Target: copper-binding protein from Betaproteobacteria, sequence MNKLLSIFCLSALLTATSAIAHEQHGKAMHGGIVAEAGHAQFEIVGKDGALTVHVSNHGAPVATAGASGKLTVLSGAAKREIELKPAGNDLLQGQGTLAAGDKLLLNVVWPGQKPMTARAVVK

Starting nanobody, numbered sequentially: EVQLVESGGGLVQPGGSLRLSCAASGFTFSNYDMSWVRQAPGKGLEWVAVILRIGGATDYVDSVKGRFTISRDNAKKSLYLQMNSLRAEDTAVYYCARFPNKPGGETKAANAVRGQGTLVTVSS

Predicted structure:
């Protein structure tokens, strides 16, 4: 508490908090599992039995309208498939849970384009 | 009605290669994700490789990465496993497996539709 930042910070902390809140366009900060396909990035976030995927390309959000997705979850000798559908803006959404050690194979396709394939492992 | 018939197994020395084939009938092959699973003597089923119907994307269990290649030919309704640099630990009965094509389900290797298998023995 005796830090210079604390004394200065009633104004500076508010300013710094606002600046931190505005920096998300350089990085997705949702605490998810990141999988990449070329320049595309898919951040997979699980909460309360729902999976949300944030889609970006070259660091910019990508509209998911018209896309379809499938998340294949390989858990030892078991395979689960989770359908992912557009959920507005840059989001795909489906139902499922992930556990540490699961291997993920994500397939996303827009009409008339080659499917994108991305991989990750749940930590 | 659904049939999966594996072939191509046999006895091979360590470091050798084999190519497994699976002939599929009784369903629209191109609509299903496919897999190879194996069962070593005295052990349970182990998932080996998967190939998705969309884009032909593949994945492998770590112990076979770089040595095994899964492929499919939808026109011939066939699934393949090219196995290179074989090791004694690869000795197993290999099964062609078809996973269900519906979202939200879990399929364990023991519950997947599979054929009768083909034996691969890797021994000196």
């Amino acid at each position: 508490m005796n830090k210079l930042l604390s004394i200065f910070c009633l104004s500076a902390l508010l300013t710094a908090t606002s600046a931190i809140a505005h920096e998300q366009h350089g990085k997705a900060m949702h605490g998810g599992i990141v999988a990449e396909a070329g320049h595309a990035q898919f951040e997979i976030v699980g909460k309360d039995g729902a999976l949300t995927v944030h889609v970006s390309n070259h660091g910019a959000p990508v509209a998911t309208a018209g896309a379809s997705g499938k998340l294949t979850v390989l858990s030892g000798a078991a395979k689960r498939e989770i359908e992912l559908k557009p959920a507005g803006n840059d989001l795909l959404q489906g139902q499922g849970t992930l556990a540490a050690g699961d291997k993920l194979l994500l397939n996303v396709v827009w009409p008339g384009q080659k499917p994108m394939t991305a991989r990750a492992v749940v930590k | 009605e659904v049939q999966l018939v594996e072939s191509g197994g046999g006895l091979v020395q360590p470091g050798g290669s084999l190519r497994l084939s699976c002939a599929a009938s009784g369903f629209t092959f191109s609509n299903y994700d496919m897999s190879w699973v194996r069962q070593a003597p005295g052990k349970g089923l182990e998932w080996v490789a998967v190939i998705l119907r969309i884009g032909g994307a593949t994945d492998y269990v770590d112990s076979v990465k770089g040595r095994f290649t899964i492929s499919r030919d939808n026109a011939k309704k066939s699934l393949y496993l090219q196995m290179n640099s074989l090791r004694a630990e690869d000795t197993a009965v290999y099964y062609c497996a078809r996973f269900p094509n519906k979202p939200g389900g879990e399929t364990k290797a023991a519950n997947a539709v599979r054929g009768q298998g083909t034996l691969v023995t890797v021994s000196s």

All structures and binding changes described here were predicted by computation, not measured.

## Trial 1: Asp33→Arg

The predicted binding outcome for Asp33→Arg, compared with the starting design, was a large loss. In CDR1, Asp33 had formed salt bridges with target Lys70 and Lys79, despite lying near target Glu81. The variant could not be placed reliably, probably because arginine replaced attraction to both lysines with repulsion.

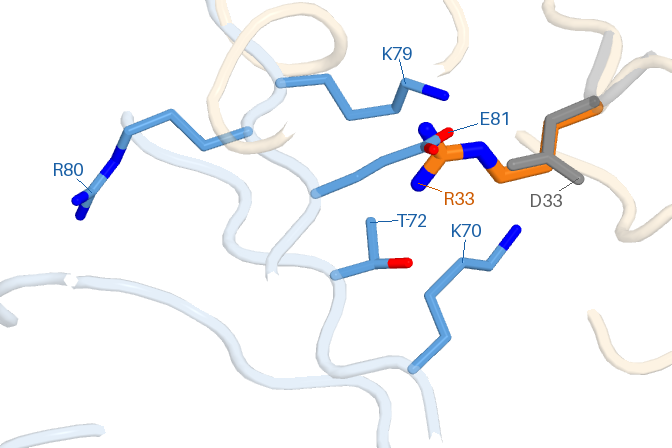
Asp33→Arg laid onto the earlier pose, with the old side chain gray, the new one orange, and target residues including Lys70, Lys79 and Glu81 blue. In every panel, a dashed line is a polar contact in that particular model; the text follows the consensus of the predictions, so the two can differ.

## Trial 2: Arg53→Tyr

The short version for Arg53→Tyr: worse predicted binding. The change removed a positive charge in CDR2 that lay close to target Lys70, which might have eased repulsion. However, no dependable bound structure emerged, and the contacts did not explain the loss.

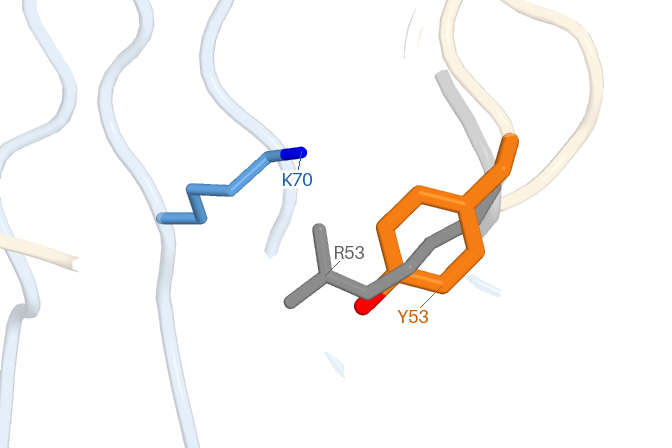
Arg53→Tyr beside target Lys70.

## Trial 3: Glu106→Pro

Predicted consequence of Glu106→Pro: roughly preserved binding. In CDR3, Glu106 had rested against target Ala78 and Arg80, and proline kept only the Arg80 contact. Binder Gly105 lost its backbone hydrogen bond to target Glu81, while binder Trp47 gained contact with target Ala77. The change was not kept.

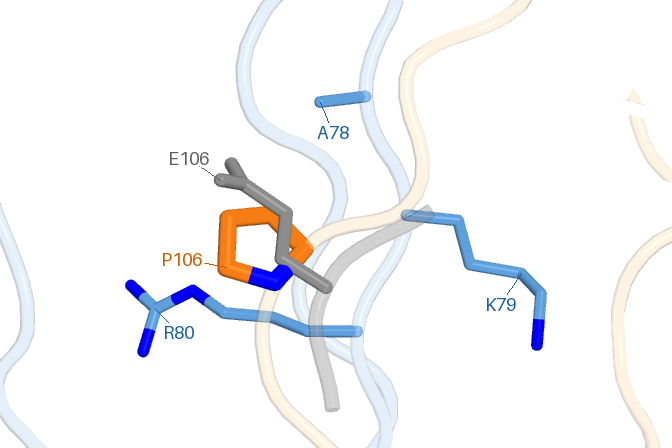
Glu106→Pro with target Ala78, Lys79 and Arg80.

## Trial 4: Phe99→Ile/Lys108→Met

Against the starting design, Phe99→Ile/Lys108→Met gave a large computed loss in binding. These CDR3 residues had lain against target Lys79 and Ala78, respectively. The variant's placement was uncertain, and the effect of losing the aromatic ring could not be separated from that of losing the charge.

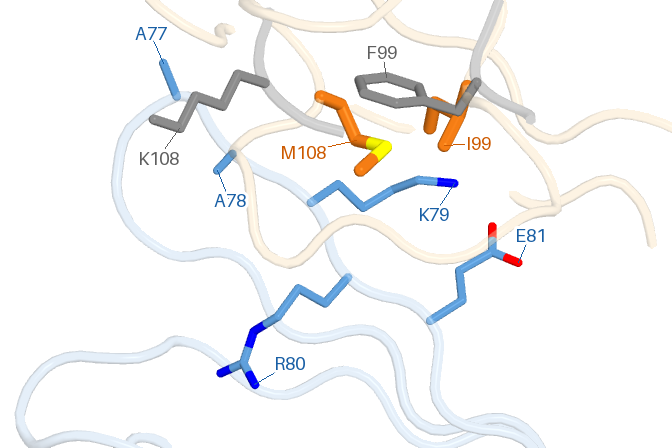
Phe99→Ile/Lys108→Met laid onto the earlier pose, with target Ala77 through Glu81.

## Trial 5: Val50→Trp/Gly55→Ile

In short, Val50→Trp/Gly55→Ile was expected to bind worse. In CDR2, Val50 had only grazed target Leu74, and Gly55 target Pro115. With larger side chains at both positions, the complex could not be modelled reliably. Crowding was a plausible cause, though neither change was tested alone.

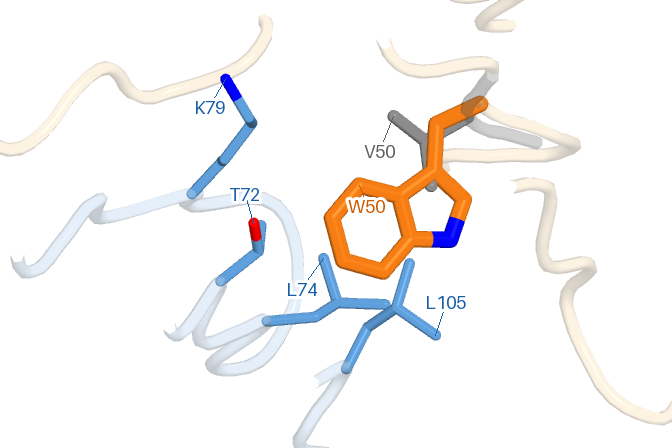
Val50→Trp with target Thr72, Leu74, Lys79 and Leu105.

## Trial 6: Gly55→Asn/Ala109→Val

Modelled consequence of Gly55→Asn/Ala109→Val: strengthened binding. Where glycine had hardly reached the target, Asn55 hydrogen-bonded to target Thr117 and the backbone of target Pro115. In CDR3, Val109 retained alanine's packing and backbone hydrogen bond with target Ala77.

Binder Asp33 and Val50 gained packing against target Lys79 and Leu74, respectively, while binder Gly105 lost its bond to target Glu81. The new asparagine bonds offered a possible explanation, but either change could have contributed. Both were carried forward in the best design so far.

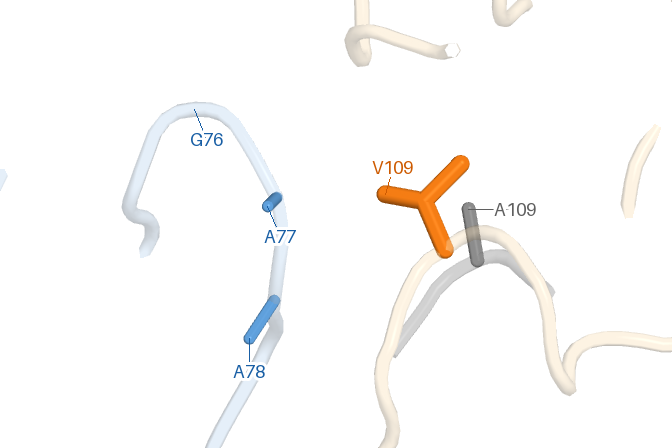
Ala109→Val with target Gly76, Ala77 and Ala78.

## Trial 7: Leu52→Ser

The predicted outcome for Leu52→Ser, relative to the best design so far, was a large loss in binding. Leu52 in CDR2 had nestled against target Thr72 and Leu105. Small, polar serine probably left this patch of the target's strands poorly covered, and the variant had no convincing bound arrangement.

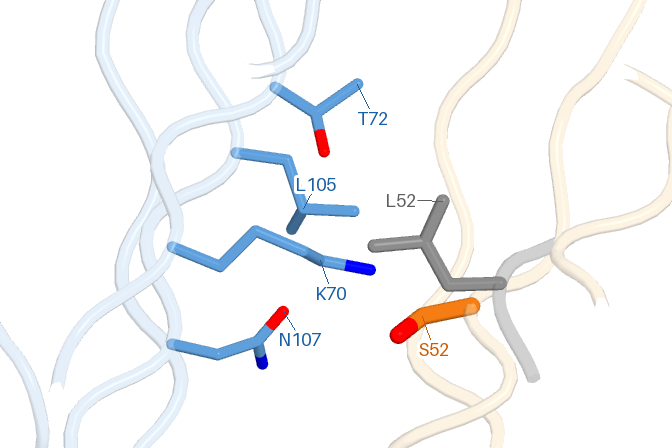
Leu52→Ser with target Lys70, Thr72, Leu105 and Asn107.

## Trial 8: Arg53→His/Thr107→Gln

The short version for Arg53→His/Thr107→Gln: far worse predicted binding. In the best design so far, Arg53 formed a salt bridge with target Glu81, and Thr107 in CDR3 paired its backbone with that of target Lys79. Mostly neutral histidine would replace that bridge poorly, but with two changes and no reliable structure, the cause stayed open.

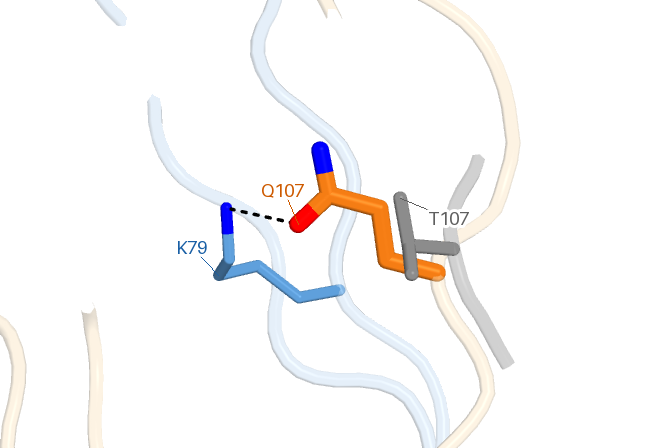
Thr107→Gln beside target Lys79.

## Trial 9: Pro100→Asp

Computed consequence of Pro100→Asp: stronger binding. Pro100 in CDR3 had made no consistent target contact, and aspartate only brushed target Lys79 and Glu81. Binder Gly105 regained its backbone hydrogen bond with target Glu81, so removing the rigid proline may have let the loop settle against the target strand. The change was kept.

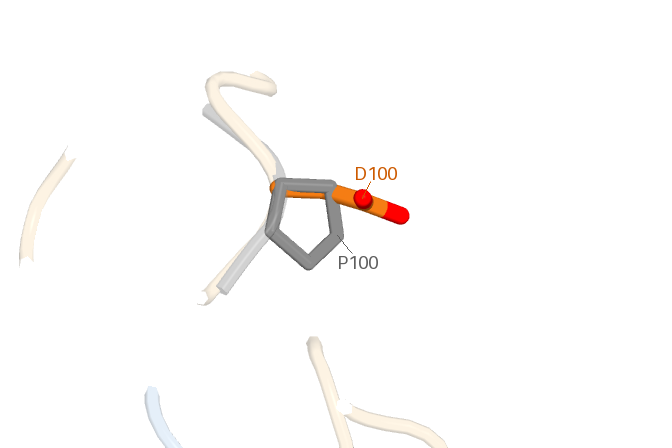
Pro100→Asp, with the old binder laid onto the new pose and no target residue near enough to draw.

## Trial 10: Gly105→Asp

Compared with the best design so far, Gly105→Asp produced a predicted loss in binding. This CDR3 position gave up its backbone bond to target Glu81 and only skimmed target Lys79, Arg80 and Glu81. Binder Asn55 also lost its bond to target Pro115. The loop may have needed glycine's flexibility, or the new charge may have been repelled by target Glu81.

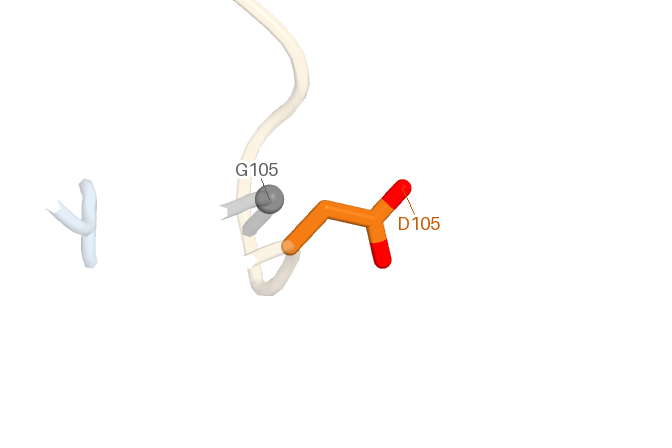
Gly105→Asp, with no target residue close enough to show.

## Trial 11: Arg53→Glu/Thr107→Ser

In brief, Arg53→Glu/Thr107→Ser was expected to bind far worse. Ser107 kept the backbone bond to target Lys79, but Glu53 lost the bridge to target Glu81 and scarcely reached target Lys70. Binder Asp33 lost its packing against target Lys79, and binder Asn55 its bond to target Pro115. The charge reversal was a plausible cause, although it was not isolated.

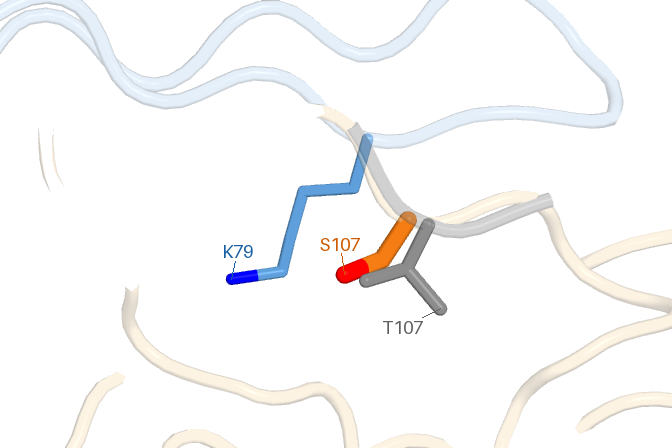
Thr107→Ser beside target Lys79.

## Trial 12: Gly56→Asp

Predicted consequence of Gly56→Asp: strengthened binding. Neither residue at this CDR2 position made a lasting target contact, so the contacts did not explain the gain. Longer-range attraction to the target's lysine- and arginine-rich surface was one possibility. Asp56 joined the best design so far.

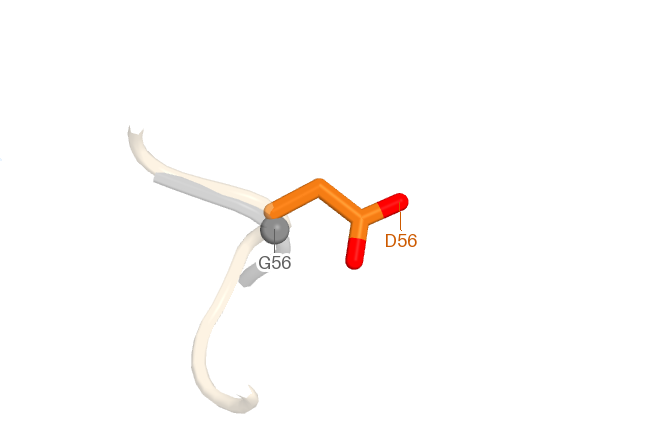
Gly56→Asp, with no target residue near enough to draw.

## Trial 13: Asn55→Ala

The computed binding outcome for Asn55→Ala, against the best design so far, was a loss. Asparagine had leaned on target Pro115 and hydrogen-bonded to its backbone and to target Thr117. Alanine made only glancing contact with these residues and target Asn107, suggesting that the polar side chain's reach and bonds mattered.

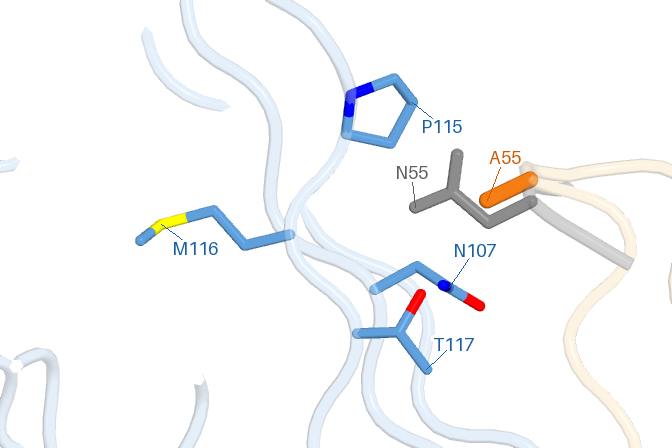
Asn55→Ala with target Asn107, Pro115, Met116 and Thr117.

## Trial 14: Arg53→Pro/Val109→Ala

The short version for Arg53→Pro/Val109→Ala: much worse modelled binding. Ala109 kept the same contacts with target Ala77, whereas Pro53 lost the bridge to target Glu81. Binder Leu52, Ile54 and Asp59 lost packing against target Thr72, Lys70 and Lys103, respectively, although binder Asn101 gained contact with target Glu81. The pattern suggested a disturbed CDR2, but this trial could not separate the two changes.

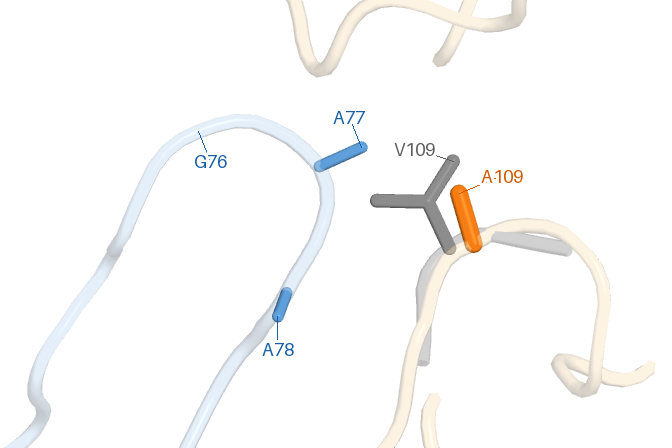
Val109→Ala with target Gly76, Ala77 and Ala78.

## Trial 15: Leu52→Gln/Asn55→Met

Expected consequence of Leu52→Gln/Asn55→Met: greatly weakened binding. Gln52 stayed against target Leu105 and traded packing on target Thr72 for hydrogen bonds to target Thr72 and Asn107. Met55 still touched target Pro115 but lost both of asparagine's hydrogen bonds. Burying a polar amide carries a cost that its new bonds may not have repaid, so both changes could have hurt.

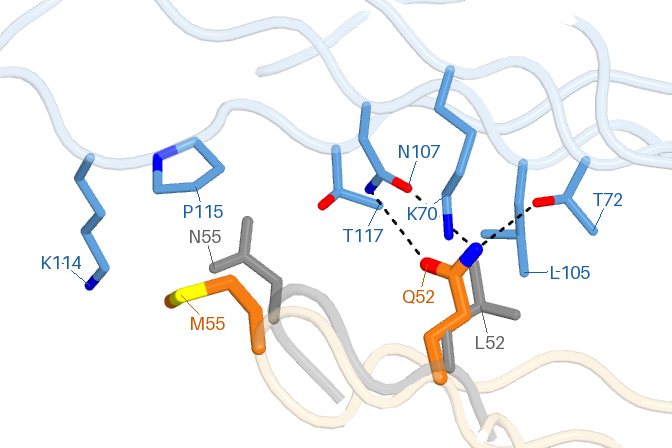
Leu52→Gln/Asn55→Met with target residues including Thr72, Leu105, Asn107, Pro115 and Thr117.

## Trial 16: Thr107→Ala

Set against the best design so far, Thr107→Ala gave a predicted loss in binding. The backbone bond with target Lys79 survived, so the contacts left the result unexplained. Threonine's branched side chain favors extended backbones and may have helped hold CDR3 in shape for pairing.

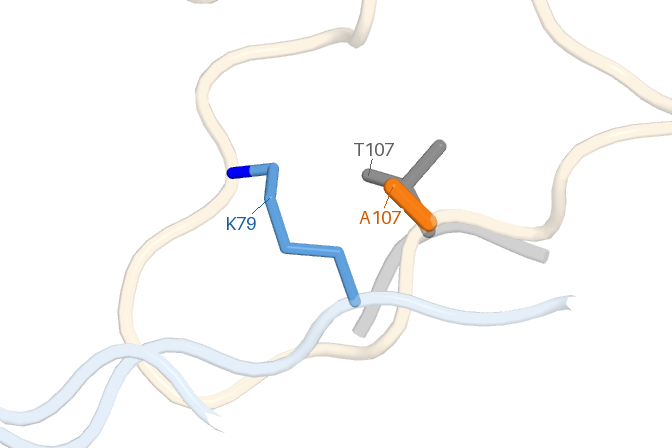
Thr107→Ala beside target Lys79.

## Trial 17: Phe99→Ser

In short, Phe99→Ser was predicted to bind far worse. Serine still contacted target Lys79, but offered much less nonpolar surface to the lysine's long side chain. Binder Trp47, in the framework, also exchanged contacts with target Leu74 and Lys103 for target Ala77 and Ala78. Together with trial 4, this suggested that the aromatic ring helped seat the interface.

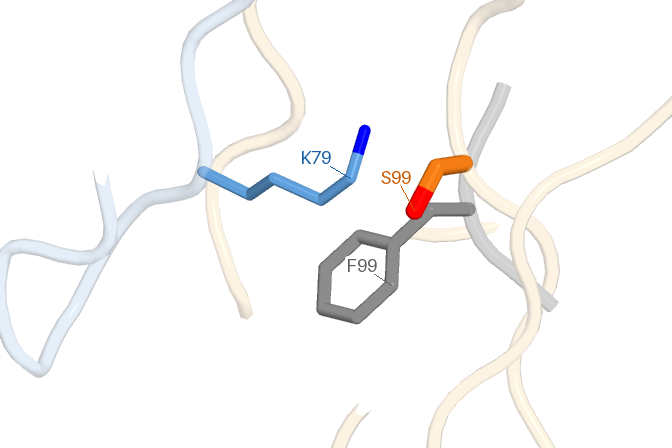
Phe99→Ser beside target Lys79.

## Trial 18: Arg53→Pro

Computed consequence of Arg53→Pro: greatly weakened binding. The bridge to target Glu81 disappeared, as did binder Gly105's backbone bond to that residue. Binder Trp47 and Ile54 lost packing against target Gly76 and Lys70, respectively, while binder Asn101 gained a hydrogen bond to target Lys79. Proline alone thus sufficed for a large loss like that in trial 14, perhaps by both removing the charge and constraining the backbone.

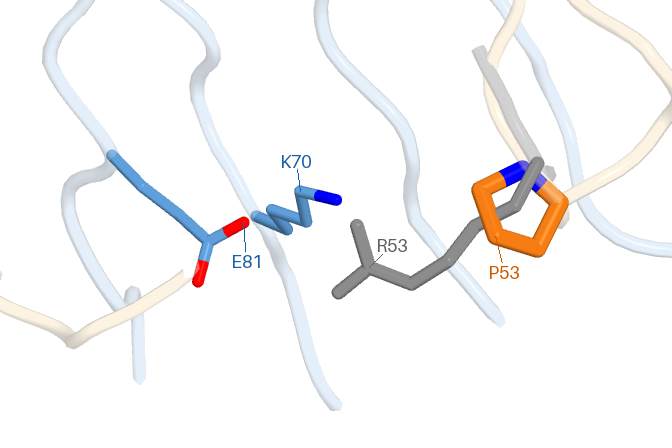
Arg53→Pro with target Lys70 and Glu81.

## Final design

The best design overall carried Gly55→Asn/Gly56→Asp/Pro100→Asp/Ala109→Val. It was predicted to bind far better than the starting nanobody, and its interface was modelled with confidence.

Final sequence: EVQLVESGGGLVQPGGSLRLSCAASGFTFSNYDMSWVRQAPGKGLEWVAVILRINDATDYVDSVKGRFTISRDNAKKSLYLQMNSLRAEDTAVYYCARFDNKPGGETKVANAVRGQGTLVTVSS

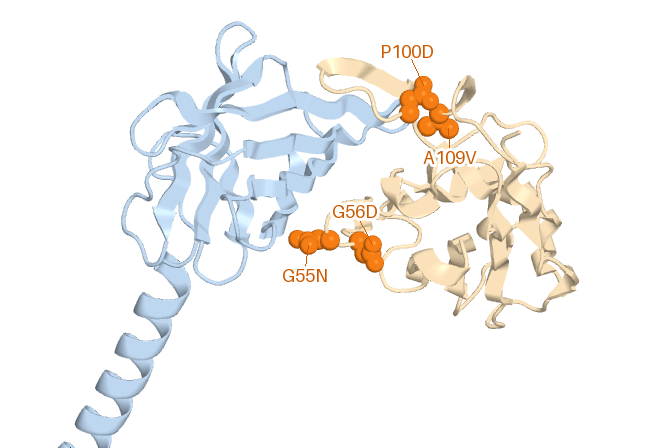
The final complex, with the target pale blue, the binder pale orange and the side chains that differ from the start as orange spheres.

## What the target wants from a binder

The predictions favored charges matched to their local partners: acidic binder Asp33 against target Lys70 and Lys79, acidic binder Asp62 against target Lys103, and basic binder Arg53 against target Glu81. They also favored substantial nonpolar side chains, with binder Leu52 on target Thr72 and Leu105 and aromatic binder Phe99 on target Lys79. Binder Trp47 and Ile54 added packing but, like Asp62, were never varied.

For hydrogen bonding, the predictions favored an amide at binder position 55, reaching target Pro115 and Thr117. They also favored a CDR3 that paired its backbone with target Glu81, Lys79 and Ala77 through binder Gly104, Gly105, Thr107 and Val109. Aspartate helped at binder positions 56 and 100 despite little or no direct contact.

On these predictions, the binder changes to avoid were reversing Asp33's charge, replacing Arg53, making Leu52 or Phe99 small and polar, trimming Asn55 or Thr107 to alanine, and putting aspartate in place of Gly105.